A nanobody against a phage tail termination protein

A lone tyrosine was the only aromatic residue at this site on the phage tail termination protein from Enterobacteriaceae. It sat on a helix among alanines, beside a loop carrying a leucine and an aspartate. Nothing here was measured: every structure and every effect on binding was computed.

The target sequence: MTPSMYERVRNMFVSAGLTDGRVVQLNFFEDTKKATDAFMVFRPNNGVGLPNSESGEHYVLVDVIGQKDKRGATATAAQAILNYIEANPLVDKCVGQIQSVGFLPPPMLTEEGRPVYRLQFSCLYGE

The starting nanobody, numbered sequentially along its chain: QVQLQESGGGLVQPGGSLRLSCAASGTDLSVSPMGWYRQAPGKERELVASILGGDYTYYAESVEGRFTISRDNVKNTLYLQMNSLKPEDTAMYYCRDGPTESWGQGTQVTVSS

Here is the predicted structure of the unmutated complex.
């Protein structure tokens, strides 16, 4: 089975070291209830064209989630990810050409008060 | 080809300080995720500190407040300043370039009275 694009992006981020220090999750955020934990959650972003599993434009959401009261550190991490992707759009063949959609968004809060920066990426995959 | 060479390890007394260096070639430290890892005998290699393209740094809980990761983009060199060293910090320390999954050869840090 070929992994979905959000799984390929998760693998790329993990391999590149972009998730260091964060609990990595797919689809759903699940708070570990440990105050020192931070997270990164990878999700599909539906509603753009018909998906052809092997080629086309794919969208992925990446939630960068910080510790409570660490809004600045979380924003810095999210911006650093955006900067890395801008400089390295073709680093992973399984993802294709990746680029951010928009700038650093305003933060949201989880129910537990953790800051969330929701990043969106488009991945143009051929073959 | 990414090449990483660590230096600056040695023997130091508890409470002492060391500064590790990692000279890098073939990678741009200004945008590349880089990290320091350590491996004590009989243990798995663990992340100690990382710097993510620019200003974001992460530290393992066991070293936070005592260690500082930094870089010099002109020299293309990654640093780890280690203060208030404890015997538990004794390990081989490795520099890693995340995107290429490249490692240096390591530098030994020994903290002993």
């Amino acid at each position: 089975m070929t992994p979905s694009m959000y799984e390929r992006v998760r693998n790329m981020f993990v391999s590149a070291g972009l998730t260091d220090g964060r609990v990595v999750q797919l689809n759903f955020f699940e708070d570990t209830k440990k105050a020192t934990d931070a997270f990164m959650v990878f999700r599909p972003n539906n509603g753009v064209g018909l998906p052809n599993s092997e080629s086309g434009e794919h969208y992925v959401l990446v939630d960068v989630i910080g510790q409570k009261d660490k809004r600045g550190a979380t924003a810095t991490a999210a911006q650093a990810i955006l900067n890395y992707i801008e400089a390295n759009p073709l680093v992973d063949k399984c993802v294709g050409q990746i680029q951010s959609v928009g700038f650093l968004p305003p933060p949201m809060l989880t129910e537990e008060g953790r800051p969330v920066y929701r990043l969106q990426f488009s991945c143009l995959y051929g073959e | 080809q990414v090449q990483l060479q660590e230096s600056g390890g040695g023997l130091v007394q508890p409470g002492g300080s060391l500064r590790l260096s990692c000279a890098a070639s073939g990678t741009d430290l200004s945008v590349s995720p880089m990290g320091w890892y350590r491996q004590a005998p009989g243990k798995e290699r663990e992340l100690v500190a990382s710097i993510l393209g620019g200003d974001y740094t992460y530290y393992a809980e066991s070293v936070e407040g005592r260690f500082t990761i930094s870089r010099d983009n002109v020299k293309n060199t990654l640093y780890l300043q280690m203060n208030s060293l404890k015997p538990e910090d004794t390990a081989m320390y490795y520099c890693r370039d995340g995107p290429t999954e490249s490692w240096g050869q390591g530098t030994q840090v020994t903290v002993s009275s």

At the outset, the binder's Pro33 in CDR1 lay against the target's Ala16, Gly17, Leu18 and Tyr84. From CDR2, Ser50 met Asp20, Leu52 met Leu18 and Ala80, Tyr56 met Ala77, and Tyr58 met Gly21. Framework Leu47 also touched Asp20. In CDR3, Pro99 rested on Tyr84 and Glu101 hydrogen-bonded to Ser15. A script chose the mutations, making each mutant from the running best.

With P33V and Y56S, the binder was predicted to bind better than the starting design. Val33 kept the proline's contacts with Gly17, Leu18 and Tyr84 but let go of Ala16, while Ser56 only grazed Thr76 and Ala77. Elsewhere, the backbone of binder Val31 gained a hydrogen bond to target Asn88, and Tyr58 reached Asp20 as Ser50 left it. The binder seemed to have settled a little differently, though neither mutation could be credited alone. Both were carried forward.

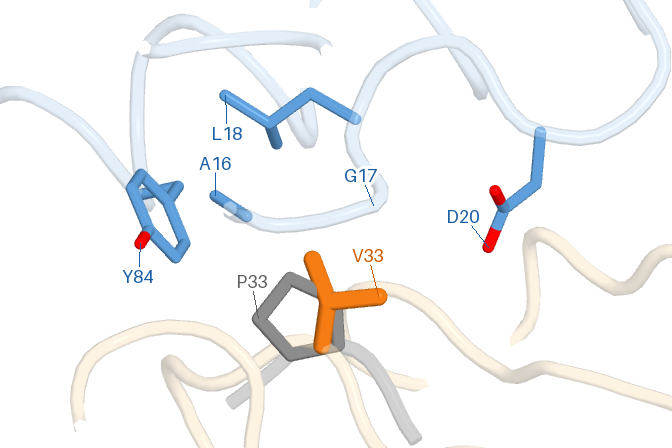
P33V near Ala16, Gly17, Leu18 and Tyr84, with the old side chain gray, the new one orange and the target's residues blue. Only one of the repeated predictions is pictured each time, with dashes for its possible hydrogen bonds; a bond that most other predictions lack is treated as absent in the text.

Y58F and G98L together severely undermined the modelled interaction, and the binder could no longer be placed reliably. Tyr58 had lain against the target's Asp20 and Gly21, and Gly98 in CDR3 had skimmed Ser15, Ala16 and Tyr84. Phenylalanine removed only a hydroxyl, whereas leucine added bulk where there had been no side chain, but the pair could not show which mattered.

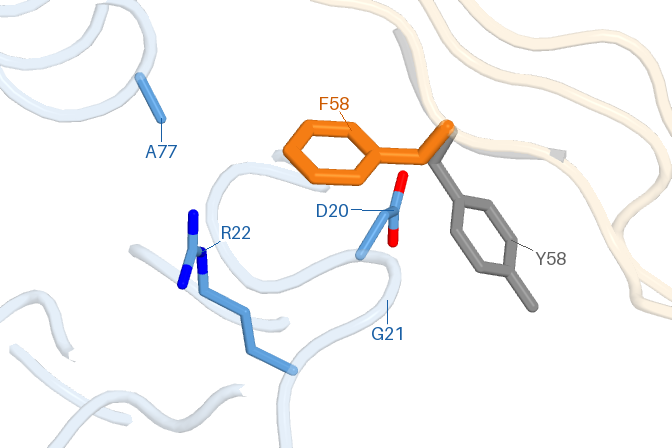
Y58F, laid onto the earlier pose, with the target's Asp20, Gly21, Arg22 and Ala77.

When the binder carried L52R and Y58R, its predicted affinity fell steeply, and no convincing complex emerged. Leu52 had occupied a nonpolar patch formed by the target's Leu18, Ala80, Ile81 and Tyr84, where a charged group would probably be costly to bury. Arginine at 58 might have paired with Asp20, but any such benefit failed to rescue the mutant.

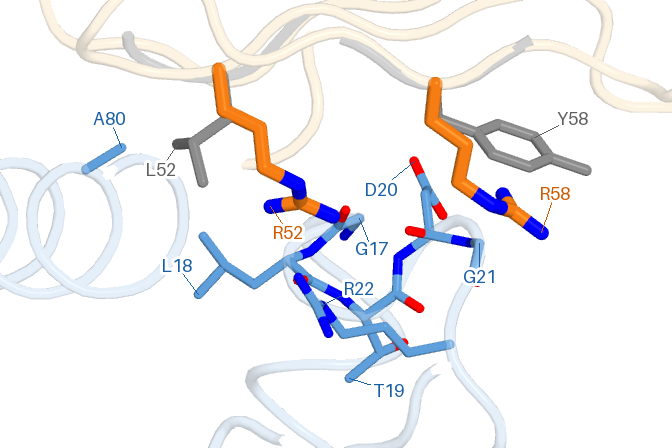
L52R and Y58R, laid onto the earlier pose, with the target's Leu18, Asp20, Gly21 and Ala80.

Against the target, the V31I mutant was predicted to perform worse than the running best. Isoleucine touched the target's Ala87 as valine had, but the backbone hydrogen bond to Asn88 disappeared. In this setting the extra carbon may have nudged CDR1 out of register. Val31 stayed.

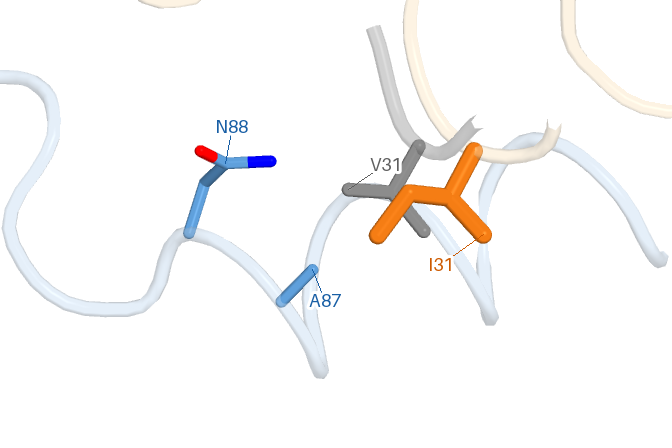
V31I beside the target's Ala87 and Asn88.

The S56G mutant lost much of its predicted affinity and had no dependable pose. Ser56 had only brushed the target's Thr76 and Ala77, so lost contact hardly explained the size of the effect. With Gly54 and Asp55 just upstream, a further glycine may have left CDR2 too flexible.

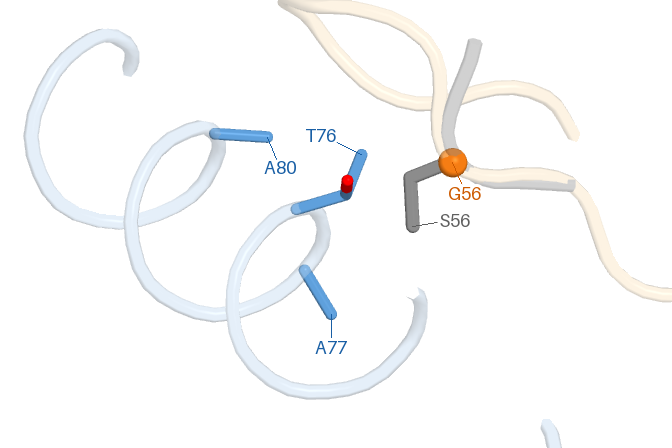
S56G, laid onto the earlier pose, with the target's Thr76, Ala77 and Ala80.

The computed effect of Y58N with G98N was to weaken binding greatly, leaving the binder's position unresolved. Asparagine could not offer the broad face that Tyr58 had presented to the target's Asp20 and Gly21. At 98, it put an amide where glycine had just cleared Ser15 and Ala16. Either change could have been responsible.

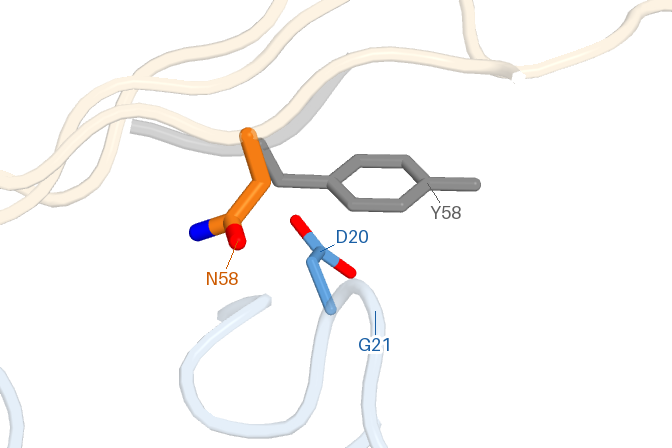
Y58N, laid onto the earlier pose, with the target's Asp20 and Gly21.

S56T and Y58P made what was likely a far poorer binder than the running best, with no trustworthy model of the complex. Threonine was a modest addition beside the target's Thr76 and Ala77. Proline both removed the aromatic ring from Asp20 and Gly21 and constrained the backbone leaving CDR2. That made it the likelier culprit, although the two were not separated.

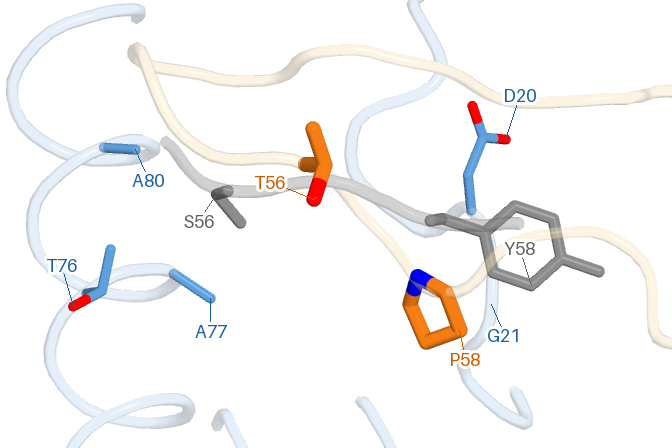
Y58P and S56T, laid onto the earlier pose, with the target's Asp20, Gly21, Thr76 and Ala77.

G98L on its own badly undermined the predicted interaction, and the binder found no settled position. Glycine's faint contact with the target's Ser15, Ala16 and Tyr84 perhaps concealed a need for clearance, or for a backbone shape that leucine adopts poorly. Since this mutation sufficed, the earlier double mutant said little about Y58F.

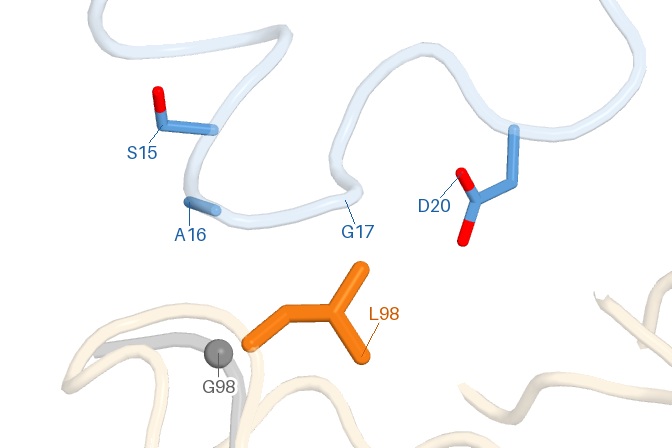
G98L, laid onto the earlier pose, with the target's Ser15, Ala16, Gly17 and Asp20.

With P99K in the binder, predicted affinity rose sharply. Proline had rested on the target's Tyr84, whereas lysine lay along Asn88 and hydrogen-bonded to it. Binder Val33 regained Ala16 while giving up Tyr84, and Ser50 returned to Asp20. A long side chain with a donor at its tip apparently suited the asparagine, which was now held from both CDR1 and CDR3. This mutant became the running best.

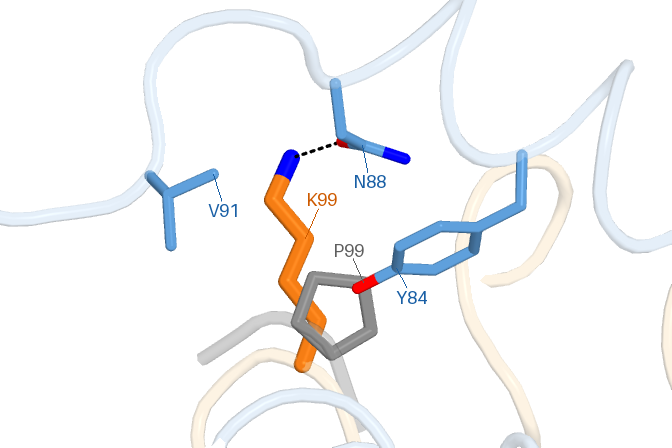
P99K with the target's Tyr84, Asn88 and Val91.

In the models, the V31L and Y58D mutant performed far worse than the running best and could not be docked with confidence. Leucine changed the branching of the residue that had touched the target's Ala87 and bonded through its backbone to Asn88. Aspartate replaced the ring at 58 with a negative charge next to the target's own Asp20. Repulsion was plausible, but the leucine could have contributed.

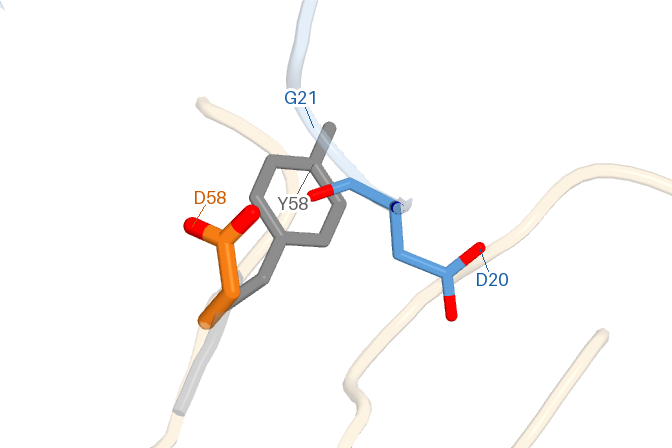
Y58D, laid onto the earlier pose, with the target's Asp20 and Gly21.

The G98Y mutant suffered a large loss of predicted affinity, with no credible binding mode. In the running best, Gly98 just skirted the target's Ser15 and Ala16. The ring probably had no room at this helix end, and the lysine next door did not make up for it.

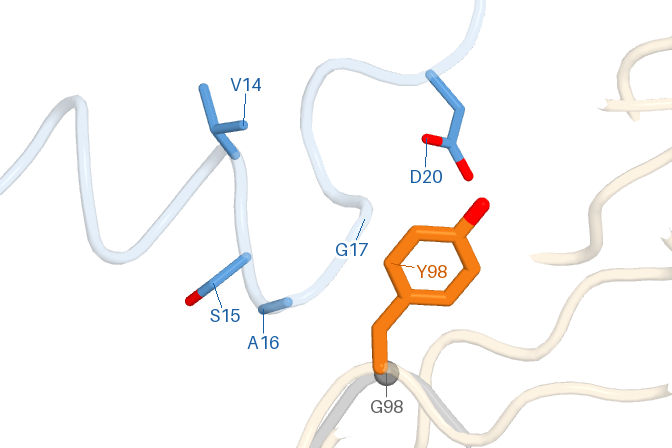
G98Y, laid onto the earlier pose, with the target's Ser15, Ala16 and Gly17.

V31E with G98Q was computed to weaken binding drastically, and the complex was left ill-defined. Glutamate brought a charge to the spot where valine had met the methyl group of the target's Ala87. Glutamine, though flexible, still had to fit where glycine had passed Ser15 and Ala16. Their shares in the loss could not be told apart.

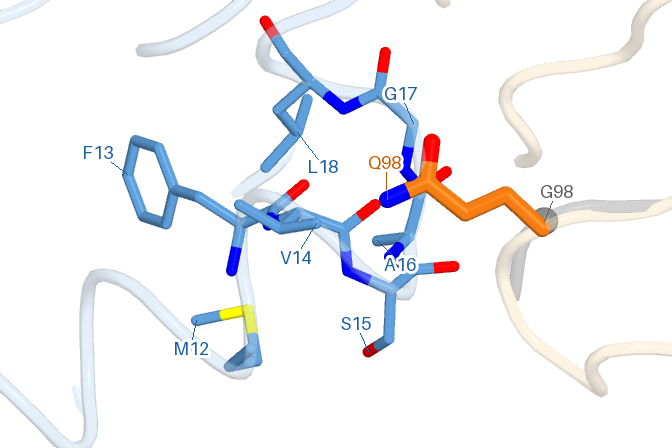
G98Q, laid onto the earlier pose, with the target's Val14, Ser15, Ala16 and Gly17.

Y58G and G98F gave what was likely a much poorer binder than the running best, again without a reliable pose. The pair stripped a ring from the target's Asp20 and Gly21 and added one beside Ser15 and Ala16. Given the result with tyrosine at 98, the phenylalanine alone may have been enough.

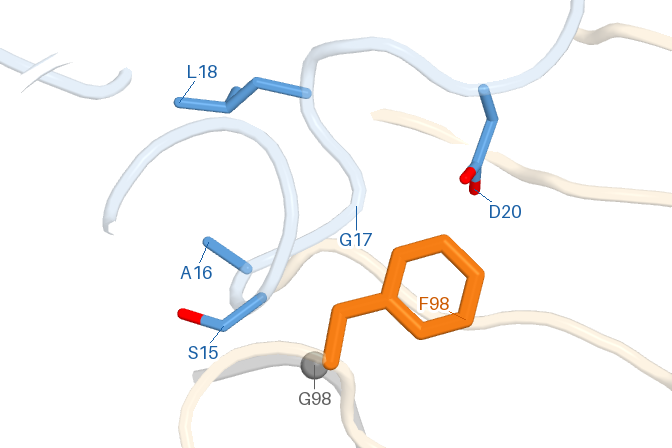
G98F, laid onto the earlier pose, with the target's Ser15, Ala16, Gly17 and Leu18.

V31I and L52I together reinforced the predicted interaction. This time Ile31 kept both the contact with the target's Ala87 and the backbone hydrogen bond to Asn88. Ile52 held Leu18 and Ala80 but gave up leucine's contacts with Ile81 and Tyr84, while binder Val33 recovered Tyr84 and Ser56 settled against Thr76. V31I had been unfavorable earlier, so its effect may depend on its surroundings, which now included both Ile52 and Lys99. Both mutations were carried forward.

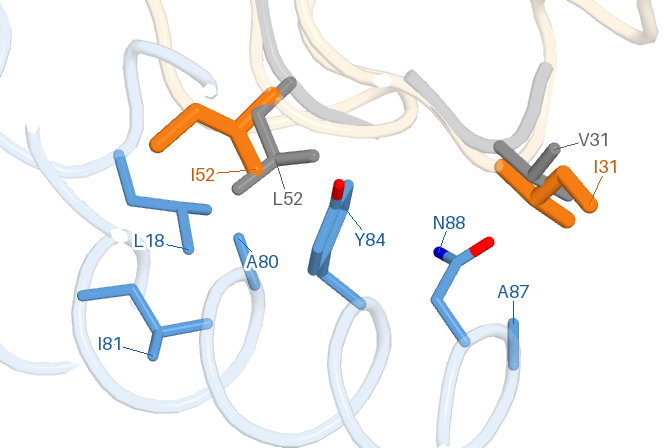
L52I and V31I with the target's Leu18, Ala80, Ile81, Tyr84, Ala87 and Asn88.

When the binder carried G98A, its predicted affinity dropped a long way. The new methyl group pressed against the target's Ala16, which glycine had only skimmed, and binder Arg96 lost its hydrogen bond to the backbone of Ser15. Even this smallest addition seemed to disturb how CDR3 met the helix, consistent with the larger residues tried there.

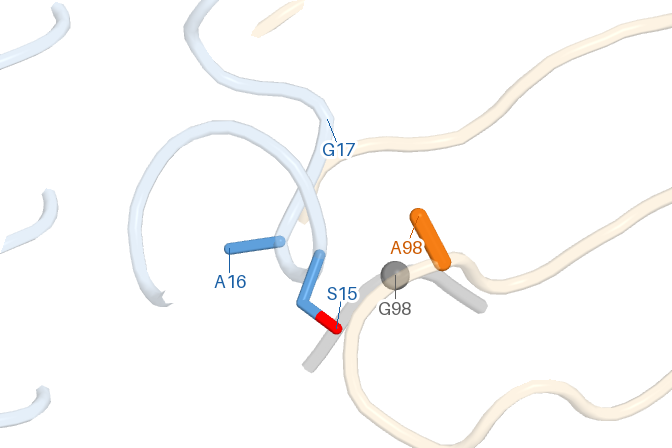
G98A beside the target's Ser15, Ala16 and Gly17.

The K99Q mutant was expected to perform worse against the target than the running best. Glutamine still lay against the target's Asn88 and hydrogen-bonded to it, so the contacts did not explain the difference. Lysine's positive charge or longer reach may have counted, and it was retained.

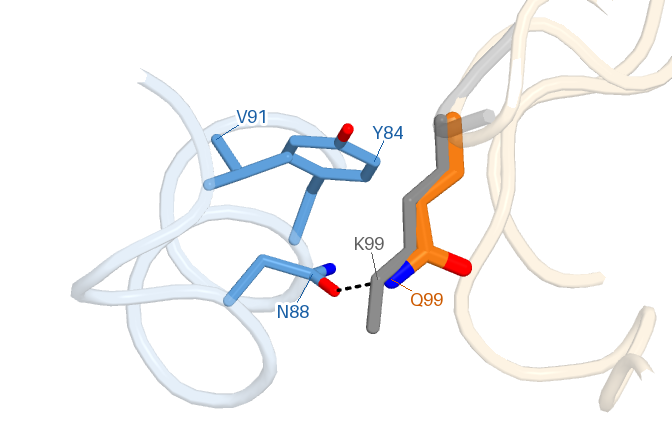
K99Q with the target's Tyr84, Asn88 and Val91.

The V33L and R96S mutant lost a great deal of predicted affinity, and its placement became uncertain. Val33 had fitted among the target's Ala16, Gly17, Leu18 and Tyr84, where leucine may have been too long. Serine was probably too short to replace the hydrogen bond from Arg96 to the Ser15 backbone. Neither mutation was tested alone.

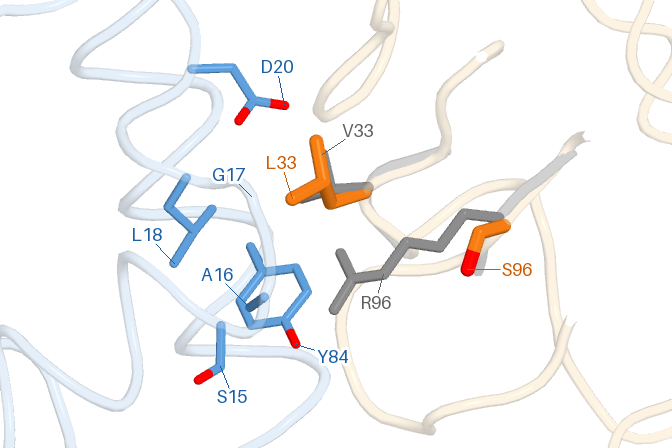
V33L and R96S, laid onto the earlier pose, with the target's Ser15, Ala16, Gly17, Leu18 and Tyr84.

The best design overall carried V31I, P33V, L52I, Y56S and P99K. It had a confidently modelled interface and was predicted to bind far better than the starting nanobody.

Its sequence: QVQLQESGGGLVQPGGSLRLSCAASGTDLSISVMGWYRQAPGKERELVASIIGGDSTYYAESVEGRFTISRDNVKNTLYLQMNSLKPEDTAMYYCRDGKTESWGQGTQVTVSS

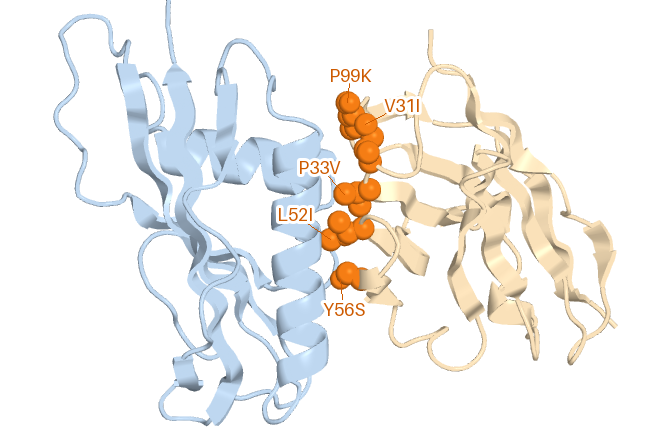
The whole final complex, with the target pale blue, the binder pale orange and the side chains that differ from the start as orange spheres.

For this target, the predictions favored compact nonpolar side chains at the center of the interface: valine at binder position 33 against Ala16, Gly17, Leu18 and Tyr84, and isoleucine at 52 against Leu18 and Ala80. Around them they favored hydrogen bonds. The target's Asn88 was best served by lysine at 99, ahead of glutamine or proline, and by the backbone of residue 31, where valine or isoleucine touched Ala87 and the better choice appeared to depend on context. Binder Arg96 bonded to the Ser15 backbone, while Ser50 bonded to Asp20, supported by Leu47 and Tyr58.

The clearest things to avoid were any side chain at binder position 98, where even alanine was heavily penalized, and glycine at 56, where serine served against Thr76. The predictions also leaned toward keeping Tyr58 over Asp20 and Gly21, and against charges at 31 and 52, though those changes were only ever tried alongside another mutation.